Side-chain swaps in a minibinder for a DUF982 protein

The target is a DUF982 domain-containing protein from the Rhizobium/Agrobacterium group.

Target sequence: MQRLGVMDWHRSEDFAPLMLVMSGKEEHRLVTSLREIAEALIVAWPTDDGEEYMAAVKICLDAIYGNIPAKAARAALIRAAEEAGIPVITVVH

Starting binder sequence: HISKKELDELLKNKKKSEGKGEGVDSYFVRVKIEVNGKTIVYMIEESLDKNGKIKAYKVLYYEKDDPNSDLVALYLDTEEELAELLASN

Backbone model:
């Protein structure tokens, strides 16, 4: 496998959890970290060409490599979810 | 092993993402490849230099059909490295 230029997944700032109600299947995806943002965008996302979606992917990649804070990726995920019609629920206790 | 023409075909539907706020354009494509009965999903960013030429490839991939798969992040310097990755998985 190629040499990894991978940043520490744990460099991200903490952020408040999100719940995404995916794909109308009542599937709920809890997102608490940058890794889980990346997983939602790559594996679960219903589209691949939305303007906010592509921005979120770029911001997520930049955050993975340590160039910007994880909270920026969280904000971008929310915008992408709004664009795709995915309900976002803030987990509160 | 995949050829340049095969690689170009896999990447043909890439979409440009304008560098809002960050100043750099890139291209993105999500490529799904079936390997040994499993589907691997690659998110590939072609990062551009100041001249608009591809500087690097940032790749995230995850086996879609294996919930225990780790999400892997790679930084590749060349098209040949990308071709080898896509052919080896």
């Amino acid at each position: 496998m190629q040499r990894l230029g991978v940043m520490d997944w744990h460099r991200s700032e903490d952020f408040a959890p999100l719940m995404l109600v995916m794909s109308g299947k009542e599937e709920h995806r809890l997102v608490t970290s940058l890794r889980e943002i990346a997983e939602a965008l790559i594996v679960a996302w219903p589209t691949d060409d939305g303007e906010e979606y592509m921005a979120a992917v770029k911001i997520c990649l930049d955050a993975i490599y340590g160039n910007i804070p994880a909270k920026a990726a969280r904000a971008a995920l929310i915008r992408a979810a709004e664009e795709a019609g995915i309900p976002v629920i803030t987990v509160v206790h | 092993h995949i050829s340049k023409k095969e690689l170009d075909e896999l990447l043909k539907n890439k979409k440009k993402s304008e560098g809002k706020g960050e100043g750099v354009d890139s291209y993105f494509v999500r490529v799904k490849i079936e390997v040994n009965g499993k589907t691997i999903v690659y998110m590939i960013e072609e990062s551009l230099d100041k001249n608009g030429k591809i500087k690097a490839y940032k790749v995230l991939y995850y086996e879609k059909d294996d919930p225990n798969s780790d999400l892997v992040a790679l930084y590749l310097d060349t098209e040949e490295e990308l071709a080898e990755l896509l052919a080896s998985n």

Every structure and binding effect here is predicted by computer, and none has been measured.

What does the swap S17V do, given that the binder's Ser17, on its first strand, only grazes the target's Lys58? Predicted affinity rises, and this candidate becomes the template, the design to build on and compare against. Valine rests on the target's Met54 and Lys58, probably covering their nonpolar carbons better than serine can.

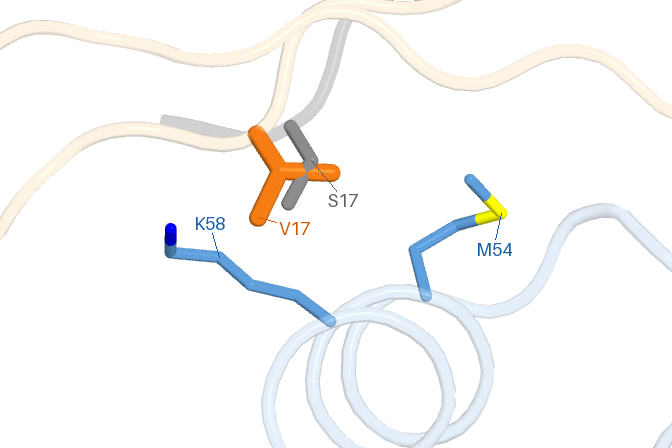
S17V is shown with the old side chain in gray, the new one in orange, and target Met54 and Lys58 in blue. Each close-up shows one of several predicted models, with close polar atoms joined by dashes; some don't hold up in repeat predictions, and the text doesn't count them.

How about L71F with Y75F? The binder's loop residue Leu71 touches target Trp9, Ala38, Glu39 and Ile42, while its Tyr75 leans on target Tyr65. The prediction is essentially unchanged, so the template stays. Phe71 additionally reaches target Val43 and Phe75 leaves Tyr65, changes that may cancel or simply matter little.

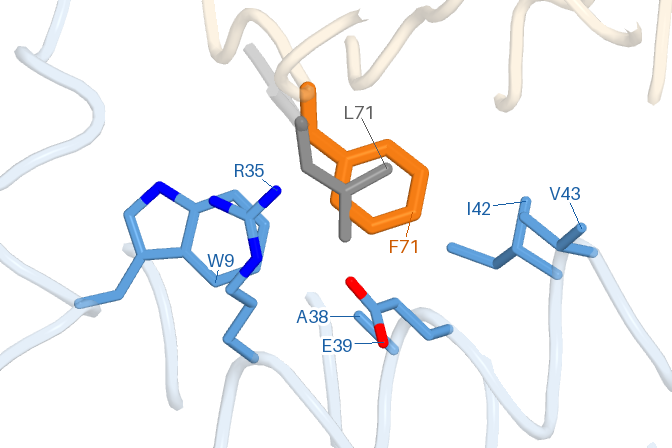
L71F is shown among target Trp9, Ala38, Glu39, Ile42 and Val43.

On the fourth strand, the binder's own Lys58 forms a salt bridge with target Asp62 and lies against Tyr65. What follows from K58L? Predicted binding holds level, and lysine is kept. Leucine touches target Leu61 and Tyr65, so nonpolar contact may make up for the missing salt bridge.

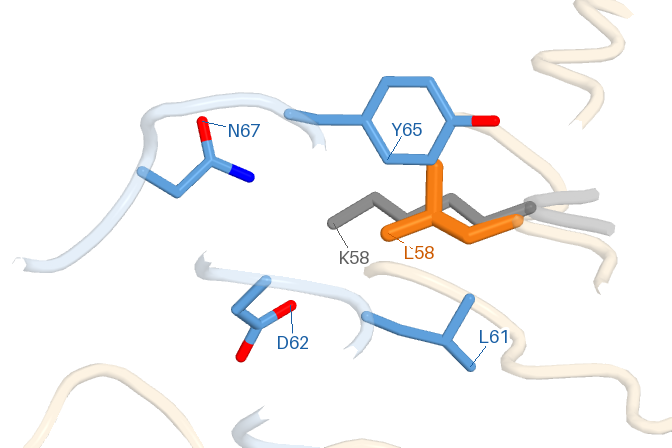
K58L is shown near target Leu61, Asp62 and Tyr65.

Suppose that lysine changes by K58R, along with A73E on the fifth strand, where binder Ala73 makes a backbone hydrogen bond to target Leu4. Which way does it go? The candidate ties in the prediction and is set aside. Both new residues contact target Tyr65, Glu73 with a hydrogen bond, but the bridge to Asp62 is absent.

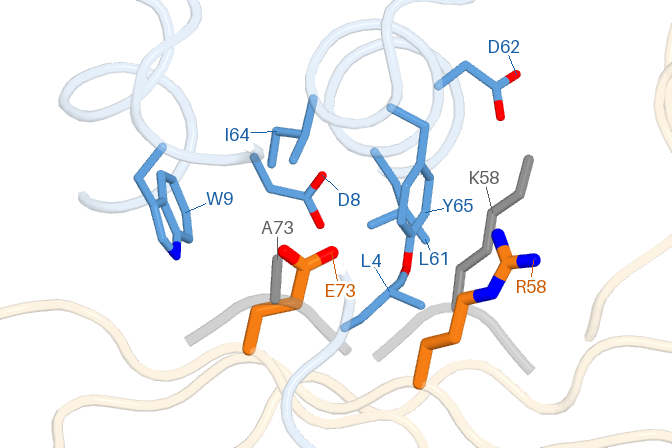
A73E and K58R are shown with target Leu4, Asp62 and Tyr65.

Does L76Y matter, where the binder's Leu76 rests on target Met1? Predicted affinity hardly moves, and the template stands. Tyrosine finds no lasting partner, which suggests that this contact with the tip of the target chain is worth little.

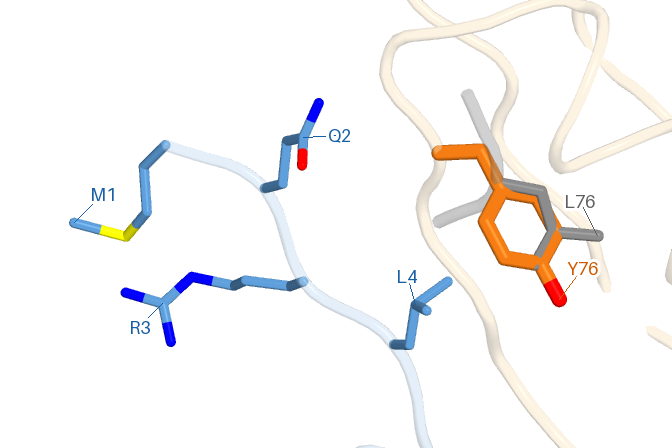
L76Y is shown beside target Met1 through Leu4.

What of V17D with Y75H, replacing the binder's valine on target Met54 and Lys58 and its tyrosine on target Tyr65? The pair is expected to reduce affinity and is dropped. Asp17 scarcely reaches valine's partners, and His75 loses Tyr65 while keeping a backbone bond to target Gln2. A charge on the nonpolar patch is a plausible cause, though neither swap is tested alone.

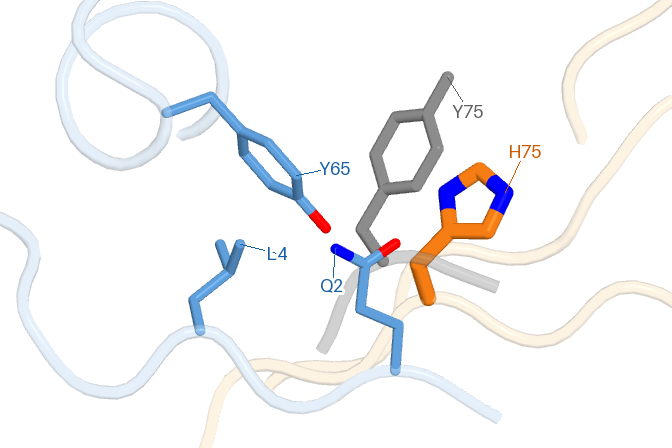
Y75H is shown with target Gln2, Leu4 and Tyr65.

Return to the binder lysine that meets target Asp62 and Tyr65. How does K58R fare by itself? It comes out ahead in the prediction and joins the template. Arginine keeps both partners, and it also lies against target Leu61 and hydrogen-bonds to its backbone. Its broad charged tip probably allows both jobs at once, and A73E appears to have masked the benefit earlier.

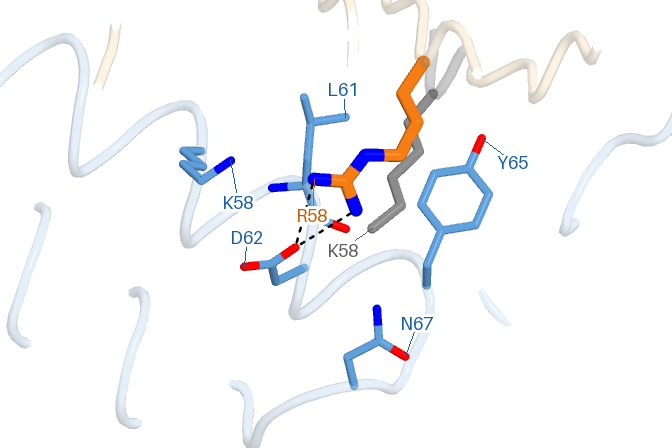
K58R is shown among target Lys58, Leu61, Asp62 and Tyr65.

The binder's Ala73 now only brushes target Leu4, Gly5, Trp9, Ile64 and Tyr65. What would you expect from A73L? This candidate is expected to be a weaker binder, so alanine stays. Leucine settles on target Leu4 and Tyr65, but binder Arg58 loses its bond to the Leu61 backbone. Branched, greasy bulk may disturb the neighboring fit.

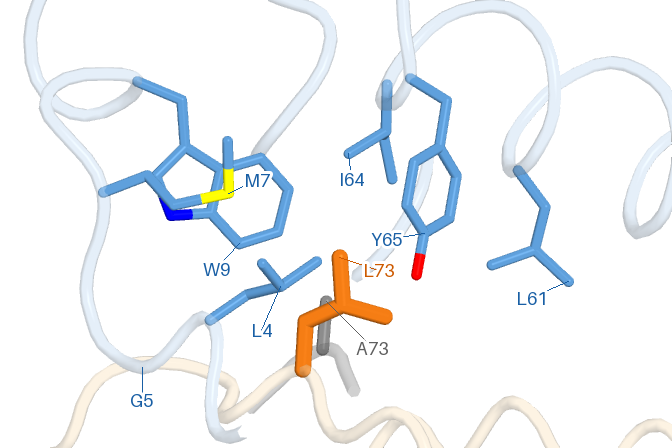
A73L is shown near target Leu4, Trp9, Ile64 and Tyr65.

What happens with G23S and Y62K? Gly23, in a binder loop, has no stable partner, and the binder's Tyr62 covers target Ile42 and Val43. The combination is predicted to boost binding, and both swaps are adopted. Ser23 hydrogen-bonds to target Lys58 and Asp62, Lys62 lies along target Glu39 and Val43, and binder Arg30 engages the target backbone. The added polar pairing may explain the gain, but the credit cannot be divided.

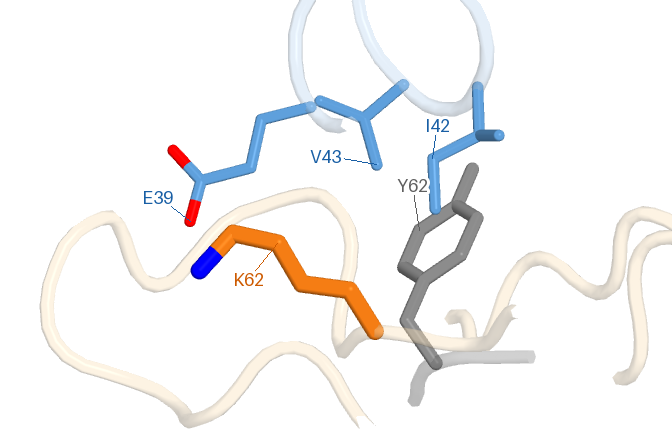
Y62K is shown against target Glu39, Ile42 and Val43.

The binder's Lys15 skims target Asp49 and Met54, and its Val72 skims target Gly5 and Val6. Do K15M and V72I shift the balance? The prediction stays about where it was, as does the template. Met15 touches target Asp49 and Ile72 holds no contact, so both positions seem peripheral.

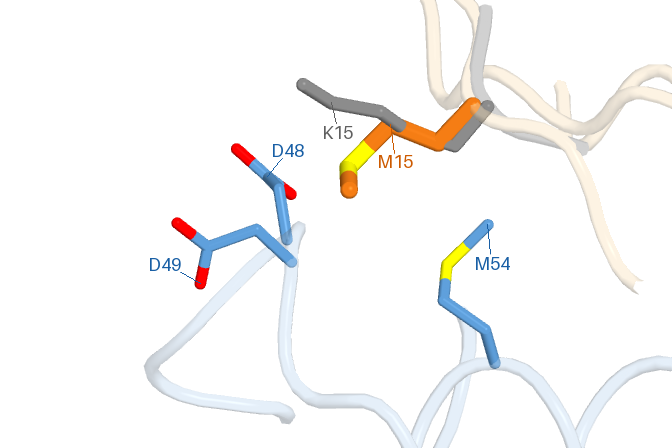
K15M is shown near target Asp48, Asp49 and Met54.

Where do S26L and D70N lead, when binder Ser26 hydrogen-bonds to target Lys58 and binder Asp70 touches target Val6? Predicted affinity falls sharply, and neither is kept. Asn70 still touches Val6, but Leu26 can only lean on the lysine, and binder Ser23 and Val24 lose hydrogen bonds to target Asp62 and Lys58, respectively. Disruption of this polar network is the likelier cause, although losing aspartate's charge could contribute.

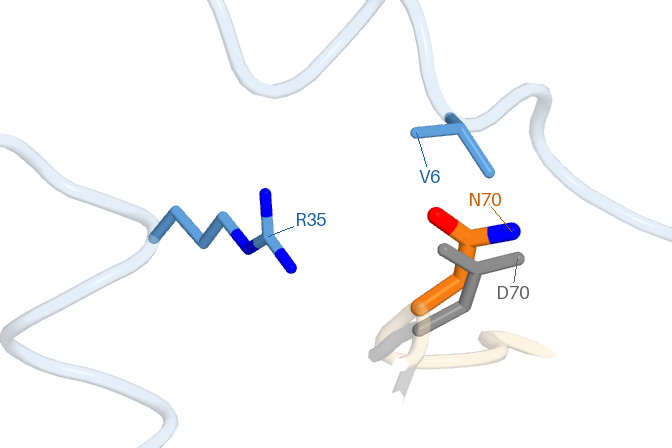
D70N is shown with target Val6 and Arg35.

And F28W with R58I? The binder's Phe28 sits on target Met54, Val57, Lys58 and Leu61, while its Arg58 meets target Leu61, Asp62 and Tyr65. The candidate comes out far behind in the prediction and is discarded. Trp28 shifts its contacts toward target Tyr53, Ile58 retains only Tyr65, and binder Ser26 loses its hydrogen bond. An oversized ring and the loss of arginine may both be responsible.

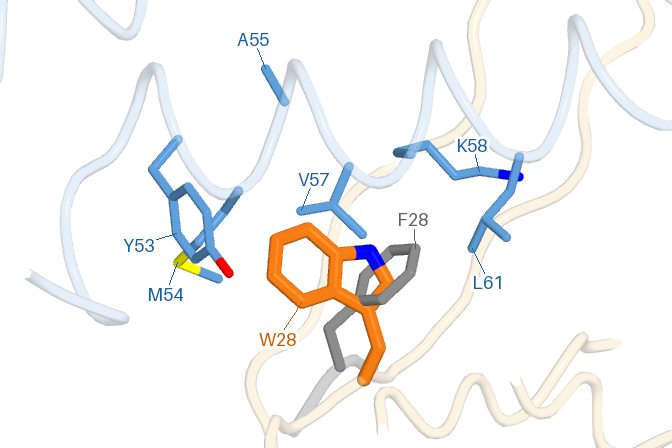
F28W is shown among target Tyr53, Met54, Val57, Lys58 and Leu61.

What if the same phenylalanine changes by F28L, together with A73R, where binder Ala73 touches target Leu4 and bonds to the Gly5 backbone? These swaps are expected to enhance affinity, and both enter the template. Leu28 keeps target Met54, Val57 and Lys58. Arg73 stretches across target Leu4, Ile64 and Tyr65 and hydrogen-bonds to the Ile64 backbone. Either an easier fit for leucine or arginine's reach could underlie the gain.

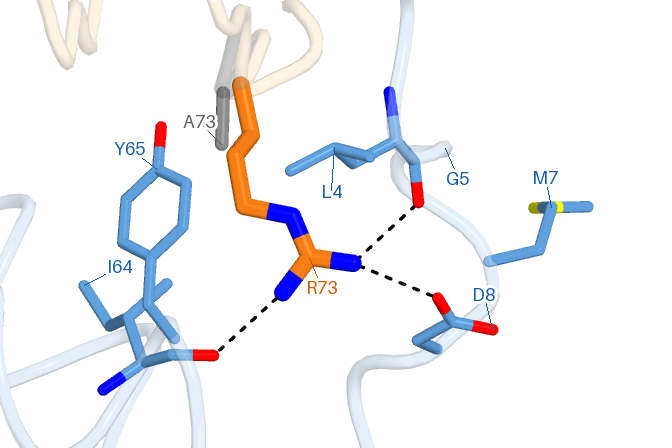
A73R is shown with target Leu4, Gly5, Ile64 and Tyr65.

How does the design respond when R73D replaces that arginine and Y75F alters the binder tyrosine, now resting on target Leu4? Predicted binding is about the same, and the template is retained. Phe75 keeps tyrosine's contacts, Asp73 makes only glancing ones, and binder Arg58 loses its salt bridge. The contacts do not explain why so little changes.

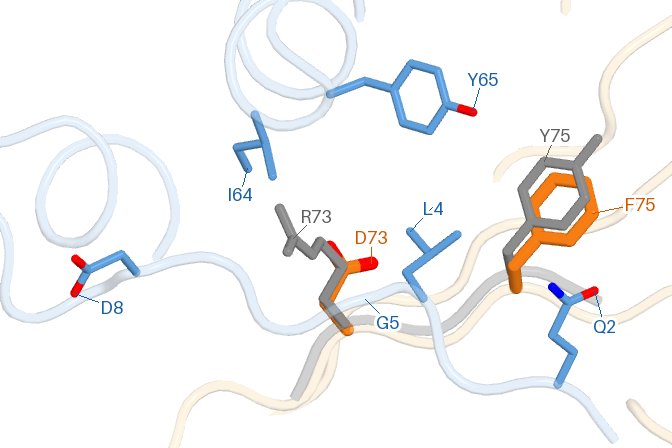
R73D and Y75F are shown near target Gln2, Leu4, Ile64 and Tyr65.

What about V41A with R73N, given that binder Val41 touches target Ile42 and Val43, and binder Arg73 spans Leu4, Ile64 and Tyr65? The prediction is a draw, leaving the template alone. Ala41 keeps only Ile42, while Asn73 touches target Leu4 and hydrogen-bonds to Tyr65. Position 73 seems to accept several polar residues, hinting that F28L mattered in the earlier gain.

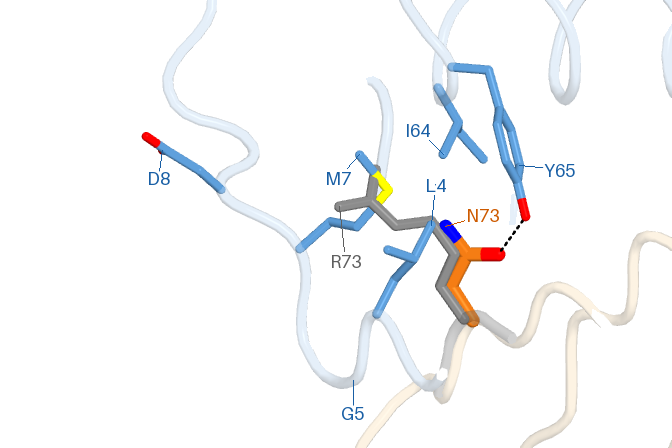
R73N is shown beside target Leu4, Gly5 and Tyr65.

On the second strand, the binder's Arg30 hydrogen-bonds to the backbone of target Leu41, Ile42, Trp45 and Thr47 and pairs with Asp48, while its Val59 just brushes target Tyr65. What comes of R30Q with V59F? They are predicted to diminish binding greatly and are left out. Gln30 makes only faint contacts, and Phe59 remains marginal. Glutamine probably lacks the length and charge to hold that site, though phenylalanine may share the blame.

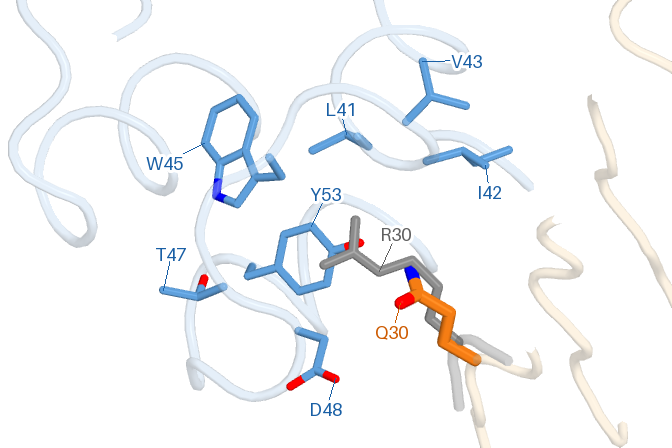
R30Q is shown among target Leu41, Ile42, Trp45, Thr47 and Asp48.

How do E45P and E81F play out? The binder's Glu45, on the third strand, forms a salt bridge with target Lys58 and touches Leu61, and its helical Glu81 bonds to the backbone of target Met1. Predicted affinity falls steeply, and the template is unchanged. The complex cannot be modelled reliably, so the new contacts are unknown. Proline lacks a backbone NH and may distort the strand as well as removing the bridge, but its effect is not isolated.

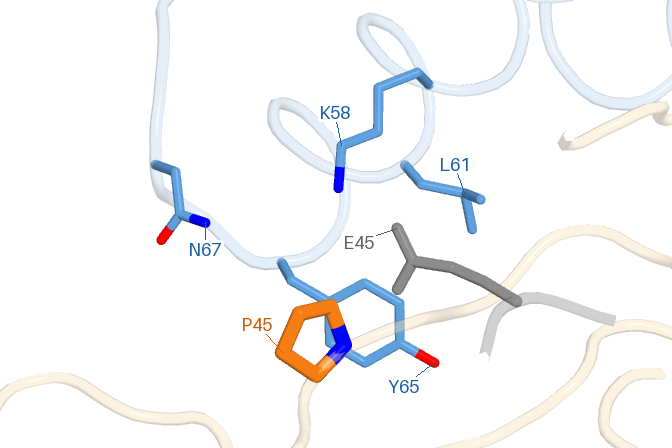
E45P is laid onto the template's pose beside target Lys58, Leu61 and Tyr65.

The highest-ranked candidate carries S17V, G23S, F28L, K58R, Y62K and A73R, and is expected to be a much stronger binder than the starting design.

Final binder sequence: HISKKELDELLKNKKKVEGKGESVDSYLVRVKIEVNGKTIVYMIEESLDKNGKIKAYRVLYKEKDDPNSDLVRLYLDTEEELAELLASN

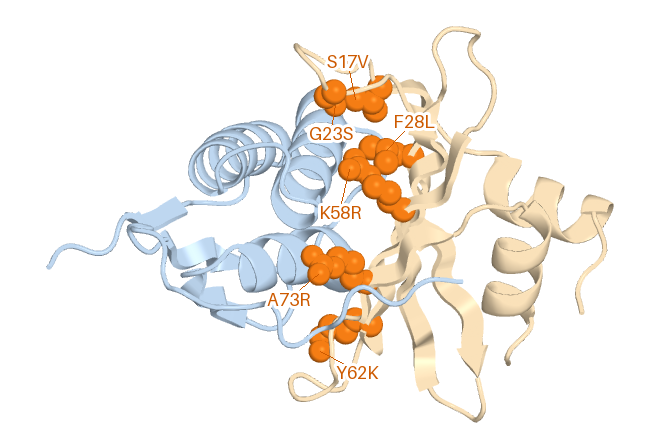
The final complex is shown with the target in pale blue, the binder in pale orange, and side chains that differ from the start as orange spheres.

So what does this target want? The predictions favor a sheet that lays medium-sized nonpolar side chains on its helices: binder Val17 and Leu28 around target Met54, and binder Met43 and Leu60 across target Ile42, Val57, Leu61 and Ile64. The binder's fifth strand adds backbone hydrogen bonds to target Gln2 and Leu4.

Around that core, they favor well-matched polar groups. Binder Ser23, Ser26, Glu45 and Arg58 engage target Lys58 and Asp62, binder Lys62 lies by target Glu39, and binder Arg30 reaches Asp48 and the nearby target backbone. Of the adopted swaps, only S17V and K58R show a predicted benefit alone. Binder positions 15, 72 and 76 look permissive, and 73 accepts several polar side chains.

The predictions argue against leucine at binder position 73. With the caution due to paired swaps, they also disfavor an acid at 17, nonpolar bulk at 26, tryptophan at 28, a shorter neutral residue at 30, isoleucine at 58 and proline at 45.